The target is the bacterial arsenic resistance transcriptional regulator ArsR1: MKNASRLFKSLADETRLRILALLLAEEKLCVCDIMAALELPQSTVSRHLAQLKNAGWVDDRREGVWVYYSLVAADSPLRRELQAILERHLATEPVASADRQRLNGFGQGNRCA

The starting design is a 72-residue minibinder: NEEERDDRMGEIFLELYEMFKNKELDKIKKLIKEELKRDPELMIVIKIIVEFLKKKFPDSSDFEFDFEKVNQ

Predicted structure:
């Protein structure tokens, strides 16, 4: 129960929800992808990613010079159900749709600068 | 502020968890109304928590709440 509480605690913030919505739609993203999609500075995005990582929502992986973030694999019935619920509620949010549109446009350049 | 909101959400989850477990549905409605009046930005996460807890506690799955009327 403390693990579930930690997961929900991290969902109390709009920016963290927007990041999760992007990672539900994409296998992995670097910080600059998220910065471009959300139109937020690196310091803000990195802080929220650290909070999501500490809560158990995301992992990071270094691939060459880049660090990529992805959702932690949903390896329990609890986590799979929670992820499905999250996806349904976030899919209809206008802000999340706008973020995805910006991410798609940024993907033409496709670089963490 | 952000840290206070995060801490409050953790508390809200634990309170809702026990209320759903004990089928205290009127207390659930009261808590949700109070919290959304205090902080309307929590609506999305509270909706998610409620759906999750209804699935976890089928005896409380009849719980219904009109989120559209909370901030009148």
């Amino acid at each position: 129960m403390k693990n579930a509480s930690r997961l929900f605690k991290s969902l109390a913030d709009e920016t963290r929800l927007r990041i999760l919505a992007l990672l539900l739609a994409e296998e992995k993203l670097c910080v600059c992808d998220i910065m471009a999609a959300l139109e937020l500075p690196q310091s803000t995005v990195s802080r929220h990613l650290a909070q999501l990582k500490n809560a158990g929502w995301v992992d990071d992986r270094r691939e060459g010079v880049w660090v990529y973030y992805s959702l932690v694999a949903a390896d329990s019935p609890l986590r799979r159900e929670l992820q499905a619920i999250l996806e349904r509620h976030l899919a209809t949010e206008p802000v999340a749709s706008a973020d995805r549109q910006r991410l798609n446009g940024f993907g033409q350049g496709n670089r963490c600068a | 502020n952000e840290e206070e909101r995060d801490d409050r959400m953790g508390e809200i989850f634990l309170e809702l968890y026990e209320m759903f477990k004990n089928k205290e549905l009127d207390k659930i409605k009261k808590l949700i109304k109070e919290e959304l009046k205090r902080d309307p930005e929590l609506m999305i996460v509270i909706k998610i928590i409620v759906e999750f807890l209804k699935k976890k506690f089928p005896d409380s799955s009849d719980f219904e709440f009109d989120f559209e009327k909370v901030n009148q």

The site on the target is a largely helical, hydrophobic patch around Phe8, Leu11 and Ile85, bordered by charged residues. The binder meets it with helices 1 and 3. All structures and binding outcomes here are computed, and none has been checked by experiment.

Each mutant is made from the best design so far, the incumbent. Residues are the binder's unless marked as the target's.

## Mutant 1

Leu14 to Phe and Leu42 to Val change contacts with target Ser5 and Ala12. Phe52 to Arg replaces a ring against target Phe8, Leu78 and Ile85, and Lys55 to Leu replaces a salt bridge partner of target Glu81. Is predicted binding tighter or looser?

Result: Far looser, with no reliable bound structure. Burying arginine's charge is a plausible cause, though no swap is isolated.

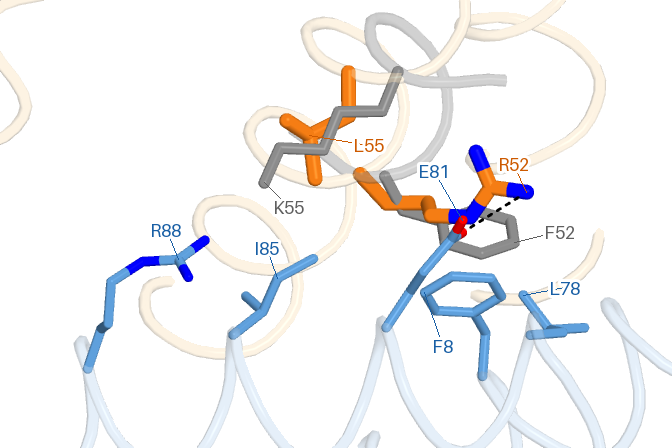
Phe52 to Arg and Lys55 to Leu near target Phe8 and Glu81, with old side chains gray, new ones orange and target residues blue. The close-ups each come from a single predicted structure, whose polar contacts are dashed; only those that persist from model to model count as bonds in the text.

## Mutant 2

Met9 to Ala trims a side chain lying on target Lys9 and Ala12. Glu51 to Asp shortens an acid contacting target Ile85, Arg88 and His89. Which is predicted to bind more tightly, mutant or incumbent?

Result: The mutant, which becomes the incumbent. Asp51 keeps those contacts, Ala9 only grazes the target, and Val45 and Ile48 gain packing. Shorter side chains may let helix 3 settle closer.

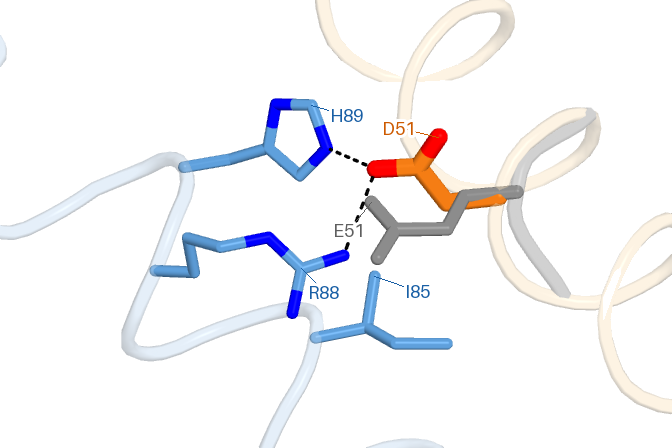
Glu51 to Asp beside target Ile85, Arg88 and His89.

## Mutant 3

Ile48, in helix 3, rests against target Phe8, Leu11, Ile85 and His89. Is the effect of Ile48 to Met on computed affinity positive, negative or null?

Result: Positive, and the swap is kept. Met48 trades target Phe8 for Leu17 and retains the other contacts. Its longer, flexible chain probably fits this hydrophobic hollow better.

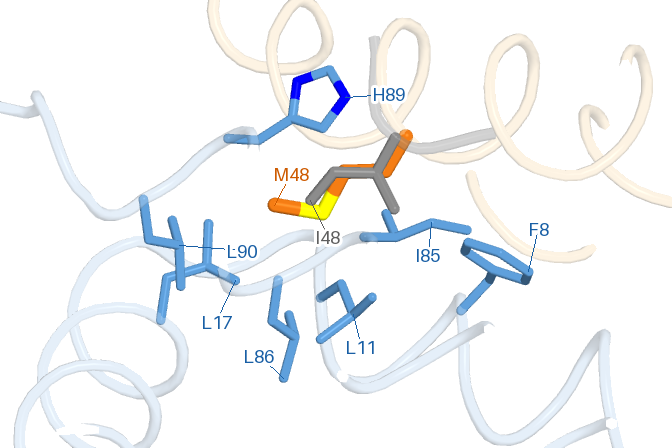
Ile48 to Met among target Leu11, Leu17, Ile85 and His89.

## Mutant 4

Phe13 to Asn and Ile49 to Trp change neighbors of target Phe8. Asp51 to Trp and Lys55 to His replace charges paired with target Arg88 and Glu81. Does modelled binding tighten or loosen?

Result: It loosens greatly. Trp49, Trp51 and His55 all find packing, but Asn13 hardly reaches the target and both salt bridges vanish. Added bulk apparently cannot offset those losses.

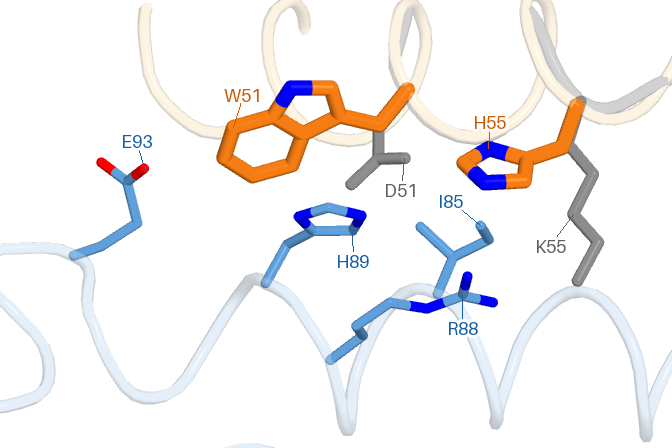
Asp51 to Trp and Lys55 to His near target Ile85 and His89, with the old binder laid onto the new pose.

## Mutant 5

Glu2 to Val and Lys55 to Gly replace charges paired with target arginines and Glu81, respectively. Met48 to His and Ile49 to Thr alter contacts with target Leu11 and Phe8. Does the prediction favor mutant or incumbent?

Result: The incumbent, by far. The mutant has no convincing placement, perhaps because polar groups enter the hydrophobic center as the flanking charges disappear.

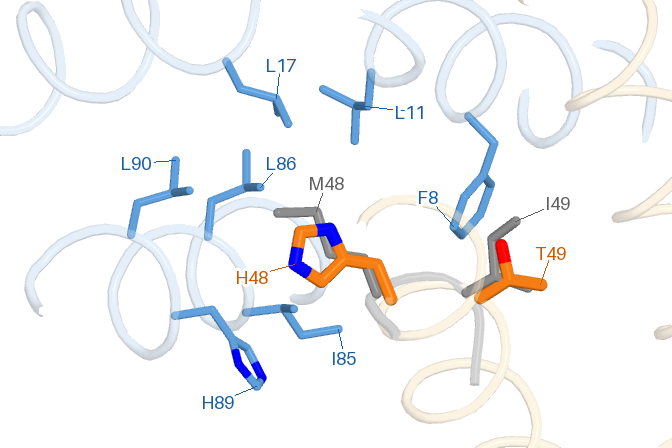
Met48 to His and Ile49 to Thr near target Phe8 and Leu11.

## Mutant 6

Arg5, in helix 1, leans on target Ala12. What effect does Arg5 to Met have on predicted affinity?

Result: A negative one. Met5 still touches target Ala12, while Glu2 changes hydrogen bond partner and Asp51 leaves target Ile85. These shifts offer no clear explanation.

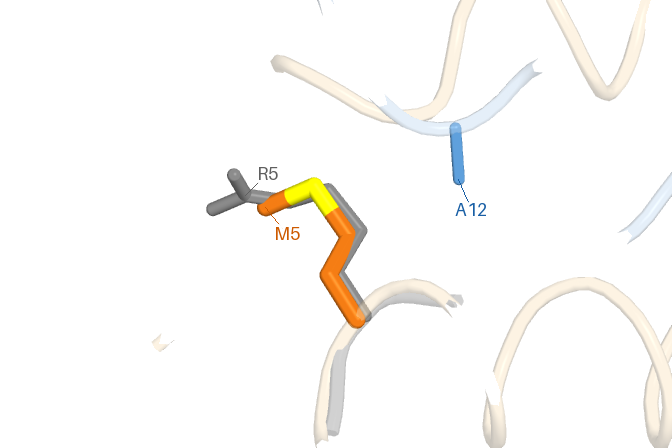
Arg5 to Met beside target Ala12.

## Mutant 7

Asp6 to Trp and Asp7 to Thr replace helix 1 acids that form salt bridges with target Arg16 and Lys9. Should we expect tighter or looser binding?

Result: Much looser in the model. Trp6 packs against target Lys9 and hydrogen bonds to its backbone, while Thr7 just brushes it. This basic edge seems to prefer acids.

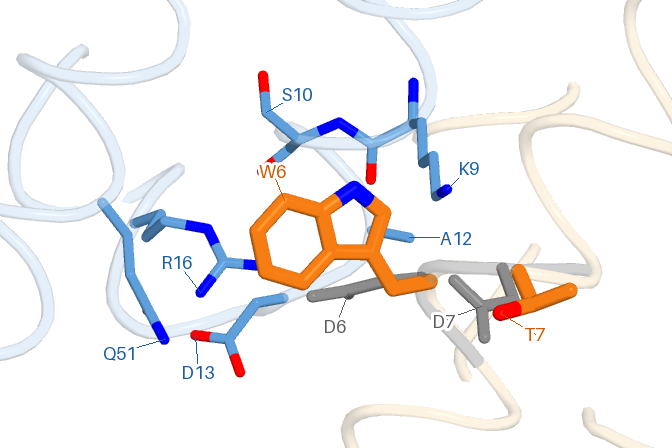
Asp6 to Trp and Asp7 to Thr near target Lys9 and Arg16.

## Mutant 8

Asp51 to Gln neutralizes the partner of target Arg88. Phe52 to Lys replaces the ring among target Phe8, Leu78, Leu82 and Ile85. Which design has the higher computed affinity?

Result: The incumbent, by a wide margin. No dependable complex emerges. As with arginine earlier, a positive charge at position 52 probably suits these nonpolar surroundings poorly.

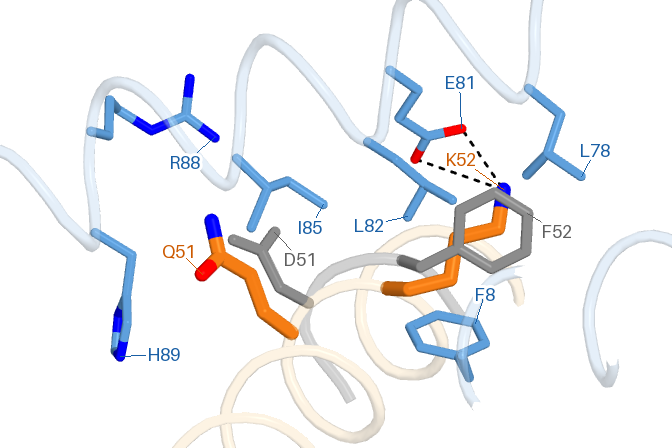
Phe52 to Lys and Asp51 to Gln near target Phe8 and Arg88.

## Mutant 9

Ile49 to Met and Phe52 to Leu reshape side chains touching target Phe8. Ile32 to Leu, in helix 2, and Asp59 to Glu, in a loop, change residues with no lasting target contact. Is the predicted effect positive, negative or null?

Result: Positive, and all four swaps carry forward. Met49 and Leu52 both meet target Phe8, and Leu52 retains target Leu78 and Ile85. The pair may fit more snugly, but no single swap can take the credit.

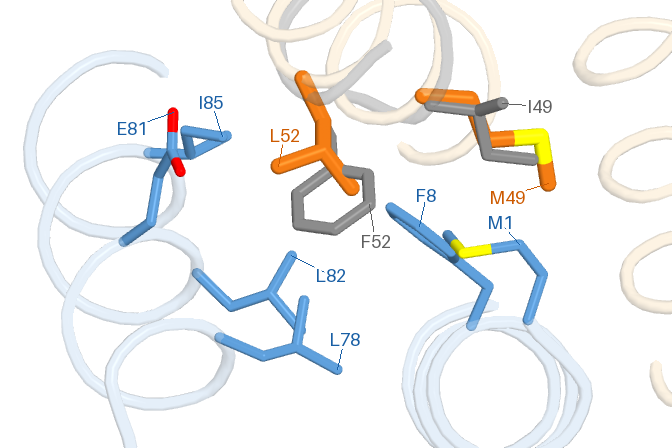
Phe52 to Leu and Ile49 to Met around target Phe8, Leu78 and Ile85.

## Mutant 10

Val45, in helix 3, sits against target Phe8, Leu11 and Ala12. Does Val45 to Leu tighten or loosen modelled binding?

Result: It loosens it. Leu45 keeps the same neighbors, but Ile44 loses target Leu17 and Met48 loses target Leu11. The extra bulk may prop the helix away.

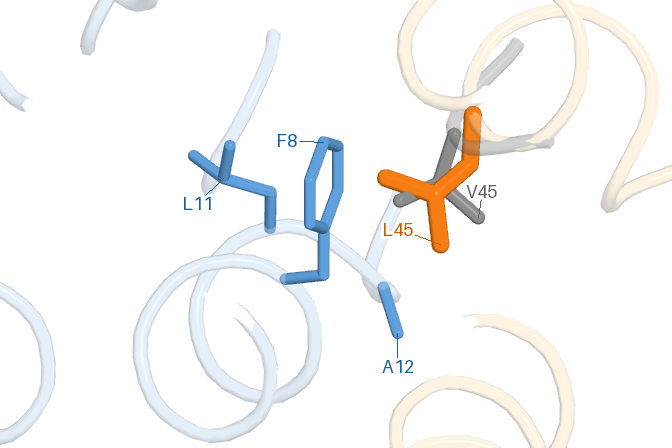
Val45 to Leu against target Phe8, Leu11 and Ala12.

## Mutant 11

Met48 to Gln changes the residue among target Leu11, Ile85, Leu86 and His89. Lys55 to Arg changes one now near the like charge of target Arg88. Which is expected to bind better, mutant or incumbent?

Result: The incumbent, by a long way. Arg55 stays near target Arg88, while Gln48 loses target Leu11. Burying a polar amide is the likely cost.

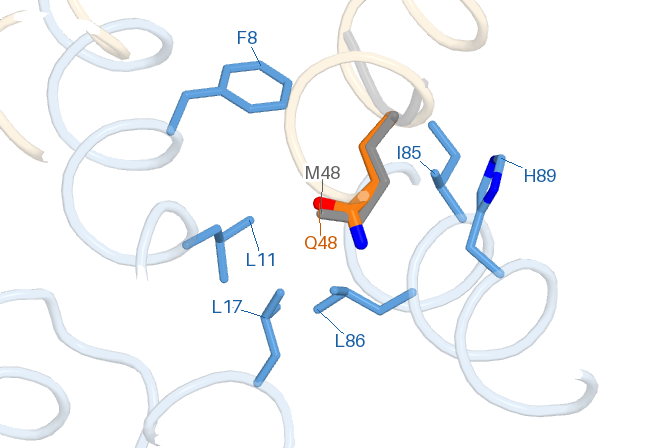
Met48 to Gln among target Leu11, Ile85 and Leu86.

## Mutant 12

Met48 to Leu branches the side chain touching target Leu11, and Asp51 to Glu lengthens the partner of target Arg88. Glu15 to Ser and Lys30 to Glu lie off the interface. What is the effect on computed affinity?

Result: Negative. Glu51 keeps its contacts, but Leu48 misses target Leu11. Reach may matter at position 48 as well as hydrophobicity, although the other swaps could contribute.

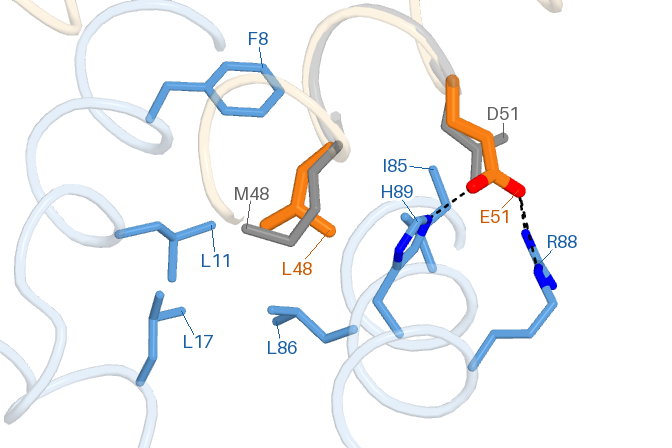
Met48 to Leu and Asp51 to Glu near target Leu11 and Arg88.

## Mutant 13

Leu14 to Ser changes a contact with target Met1 and Ser5. Met49 to Val and Leu52 to His alter neighbors of target Phe8, and Asp51 to Met replaces the partner of target Arg88. Is predicted binding stronger or weaker?

Result: Weaker. His52 gains a hydrogen bond to target Glu81, but Ser14 makes little contact and Met51 forms neither salt bridge nor hydrogen bond. The losses presumably outweigh the gain.

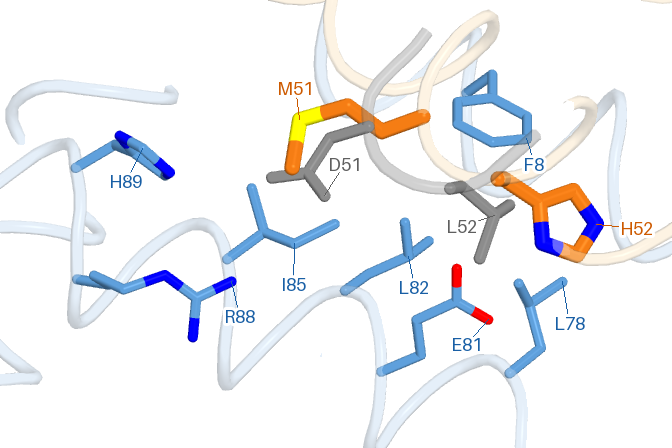
Leu52 to His and Asp51 to Met near target Glu81, Arg88 and His89.

## Mutant 14

Arg5 to Phe and Leu42 to Asn change residues now skimming target Ala12. Asp6 to Tyr replaces the partner of target Arg16, and Ile44 to Phe enlarges a side chain on target Leu17 and Glu93. Which design does the prediction prefer?

Result: The incumbent, strongly. The mutant cannot be placed with confidence. Crowding by the rings and loss of the acid are both possible causes.

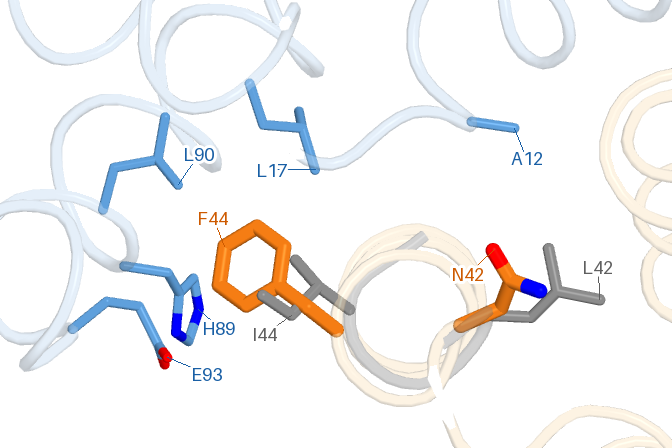
Ile44 to Phe and Leu42 to Asn near target Ala12, Leu17 and Glu93.

## Mutant 15

In helix 1, Glu2 to Ser replaces the partner of target Arg47, and Ala9 to Met enlarges a residue grazing target Phe8. Phe13 to Val and Leu14 to Tyr alter packing on target Met1 and Ser5. Is the modelled effect positive, negative or null?

Result: Strongly negative. Met9 gains packing, but Val13 covers less, Tyr14 has no stable contact, and the salt bridges from positions 2 and 7 disappear. Helix 1 probably loses grip in several places.

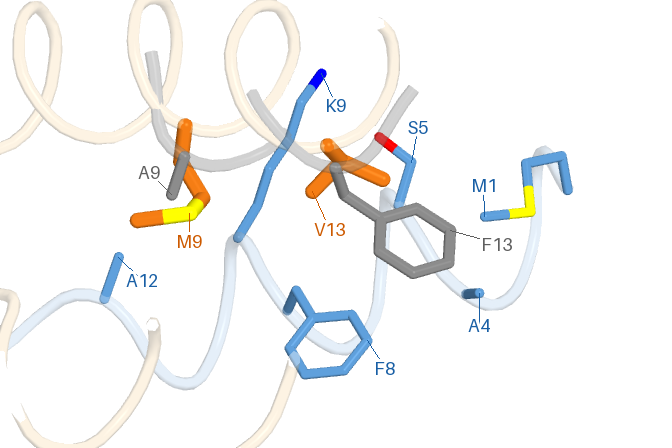
Phe13 to Val and Ala9 to Met near target Ser5, Phe8 and Ala12.

## Mutant 16

Glu15 to Ser lies off the interface, while Lys55 to Arg sits near target Arg88. Is computed binding tighter or looser?

Result: Neither; it is about the same, and the incumbent stays. Arg55 faces the same like charge. This points to Gln48 as the main problem in mutant 11.

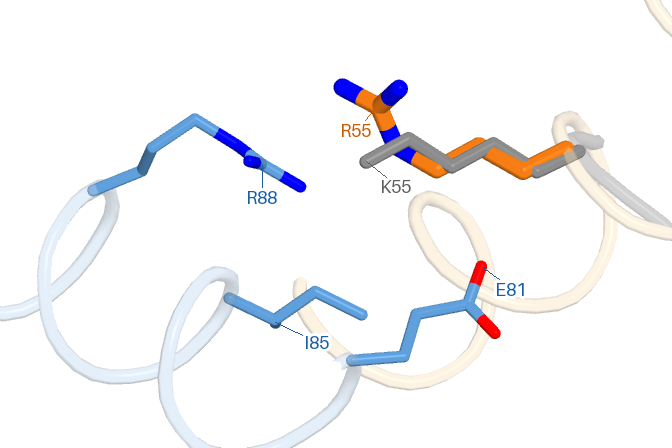
Lys55 to Arg near target Glu81, Ile85 and Arg88.

## Mutant 17

Lys55 to Ser removes the charge near target Arg88, and Asp62 to Gly changes a loop residue off the interface. Which is predicted to bind more tightly, mutant or incumbent?

Result: They look equivalent, so the incumbent stays. Ser55 hydrogen bonds to target Glu81, but such a bond may gain little over bonding to water.

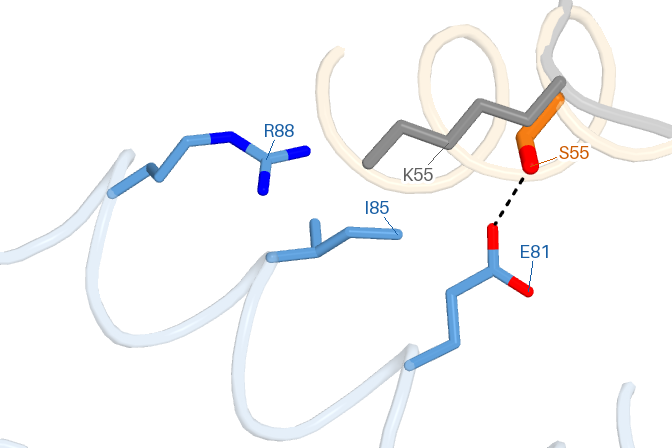
Lys55 to Ser near target Glu81, Ile85 and Arg88.

## What this target wants

The best design is mutant 9, with a confidently modelled interface and far better predicted binding than the start. It carries Met9 to Ala, Ile32 to Leu, Ile48 to Met, Ile49 to Met, Glu51 to Asp, Phe52 to Leu and Asp59 to Glu.

Its sequence is: NEEERDDRAGEIFLELYEMFKNKELDKIKKLLKEELKRDPELMIVIKMMVDLLKKKFPESSDFEFDFEKVNQ

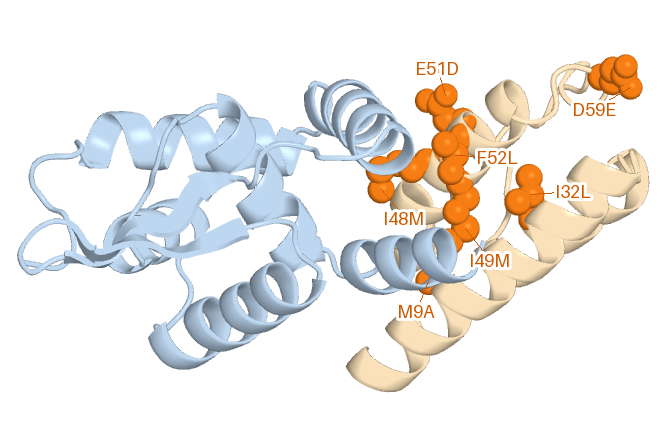
The final complex, with the target pale blue, the binder pale orange and side chains that differ from the start as orange spheres.

The predictions favor a closely fitted hydrophobic center over target Phe8, Leu11 and Ile85. Single swaps support compact valine at binder position 45 and long, flexible methionine at 48. Combined swaps suggest keeping Phe13, Leu14, Met49 and Leu52 around them, with a small residue at 9.

At the rim, they favor acids facing the target's basic residues: Glu2, Asp6, Asp7 and Asp51 pair with target Arg47, Arg16, Lys9 and Arg88, respectively. Position 55 accepts lysine, arginine or serine, while position 5 does better with arginine than methionine.

The predictions argue against a polar residue at 48, a positive charge at 52, extra bulk at 45, a smaller side chain at 13, and aromatic rings in place of the rim acids.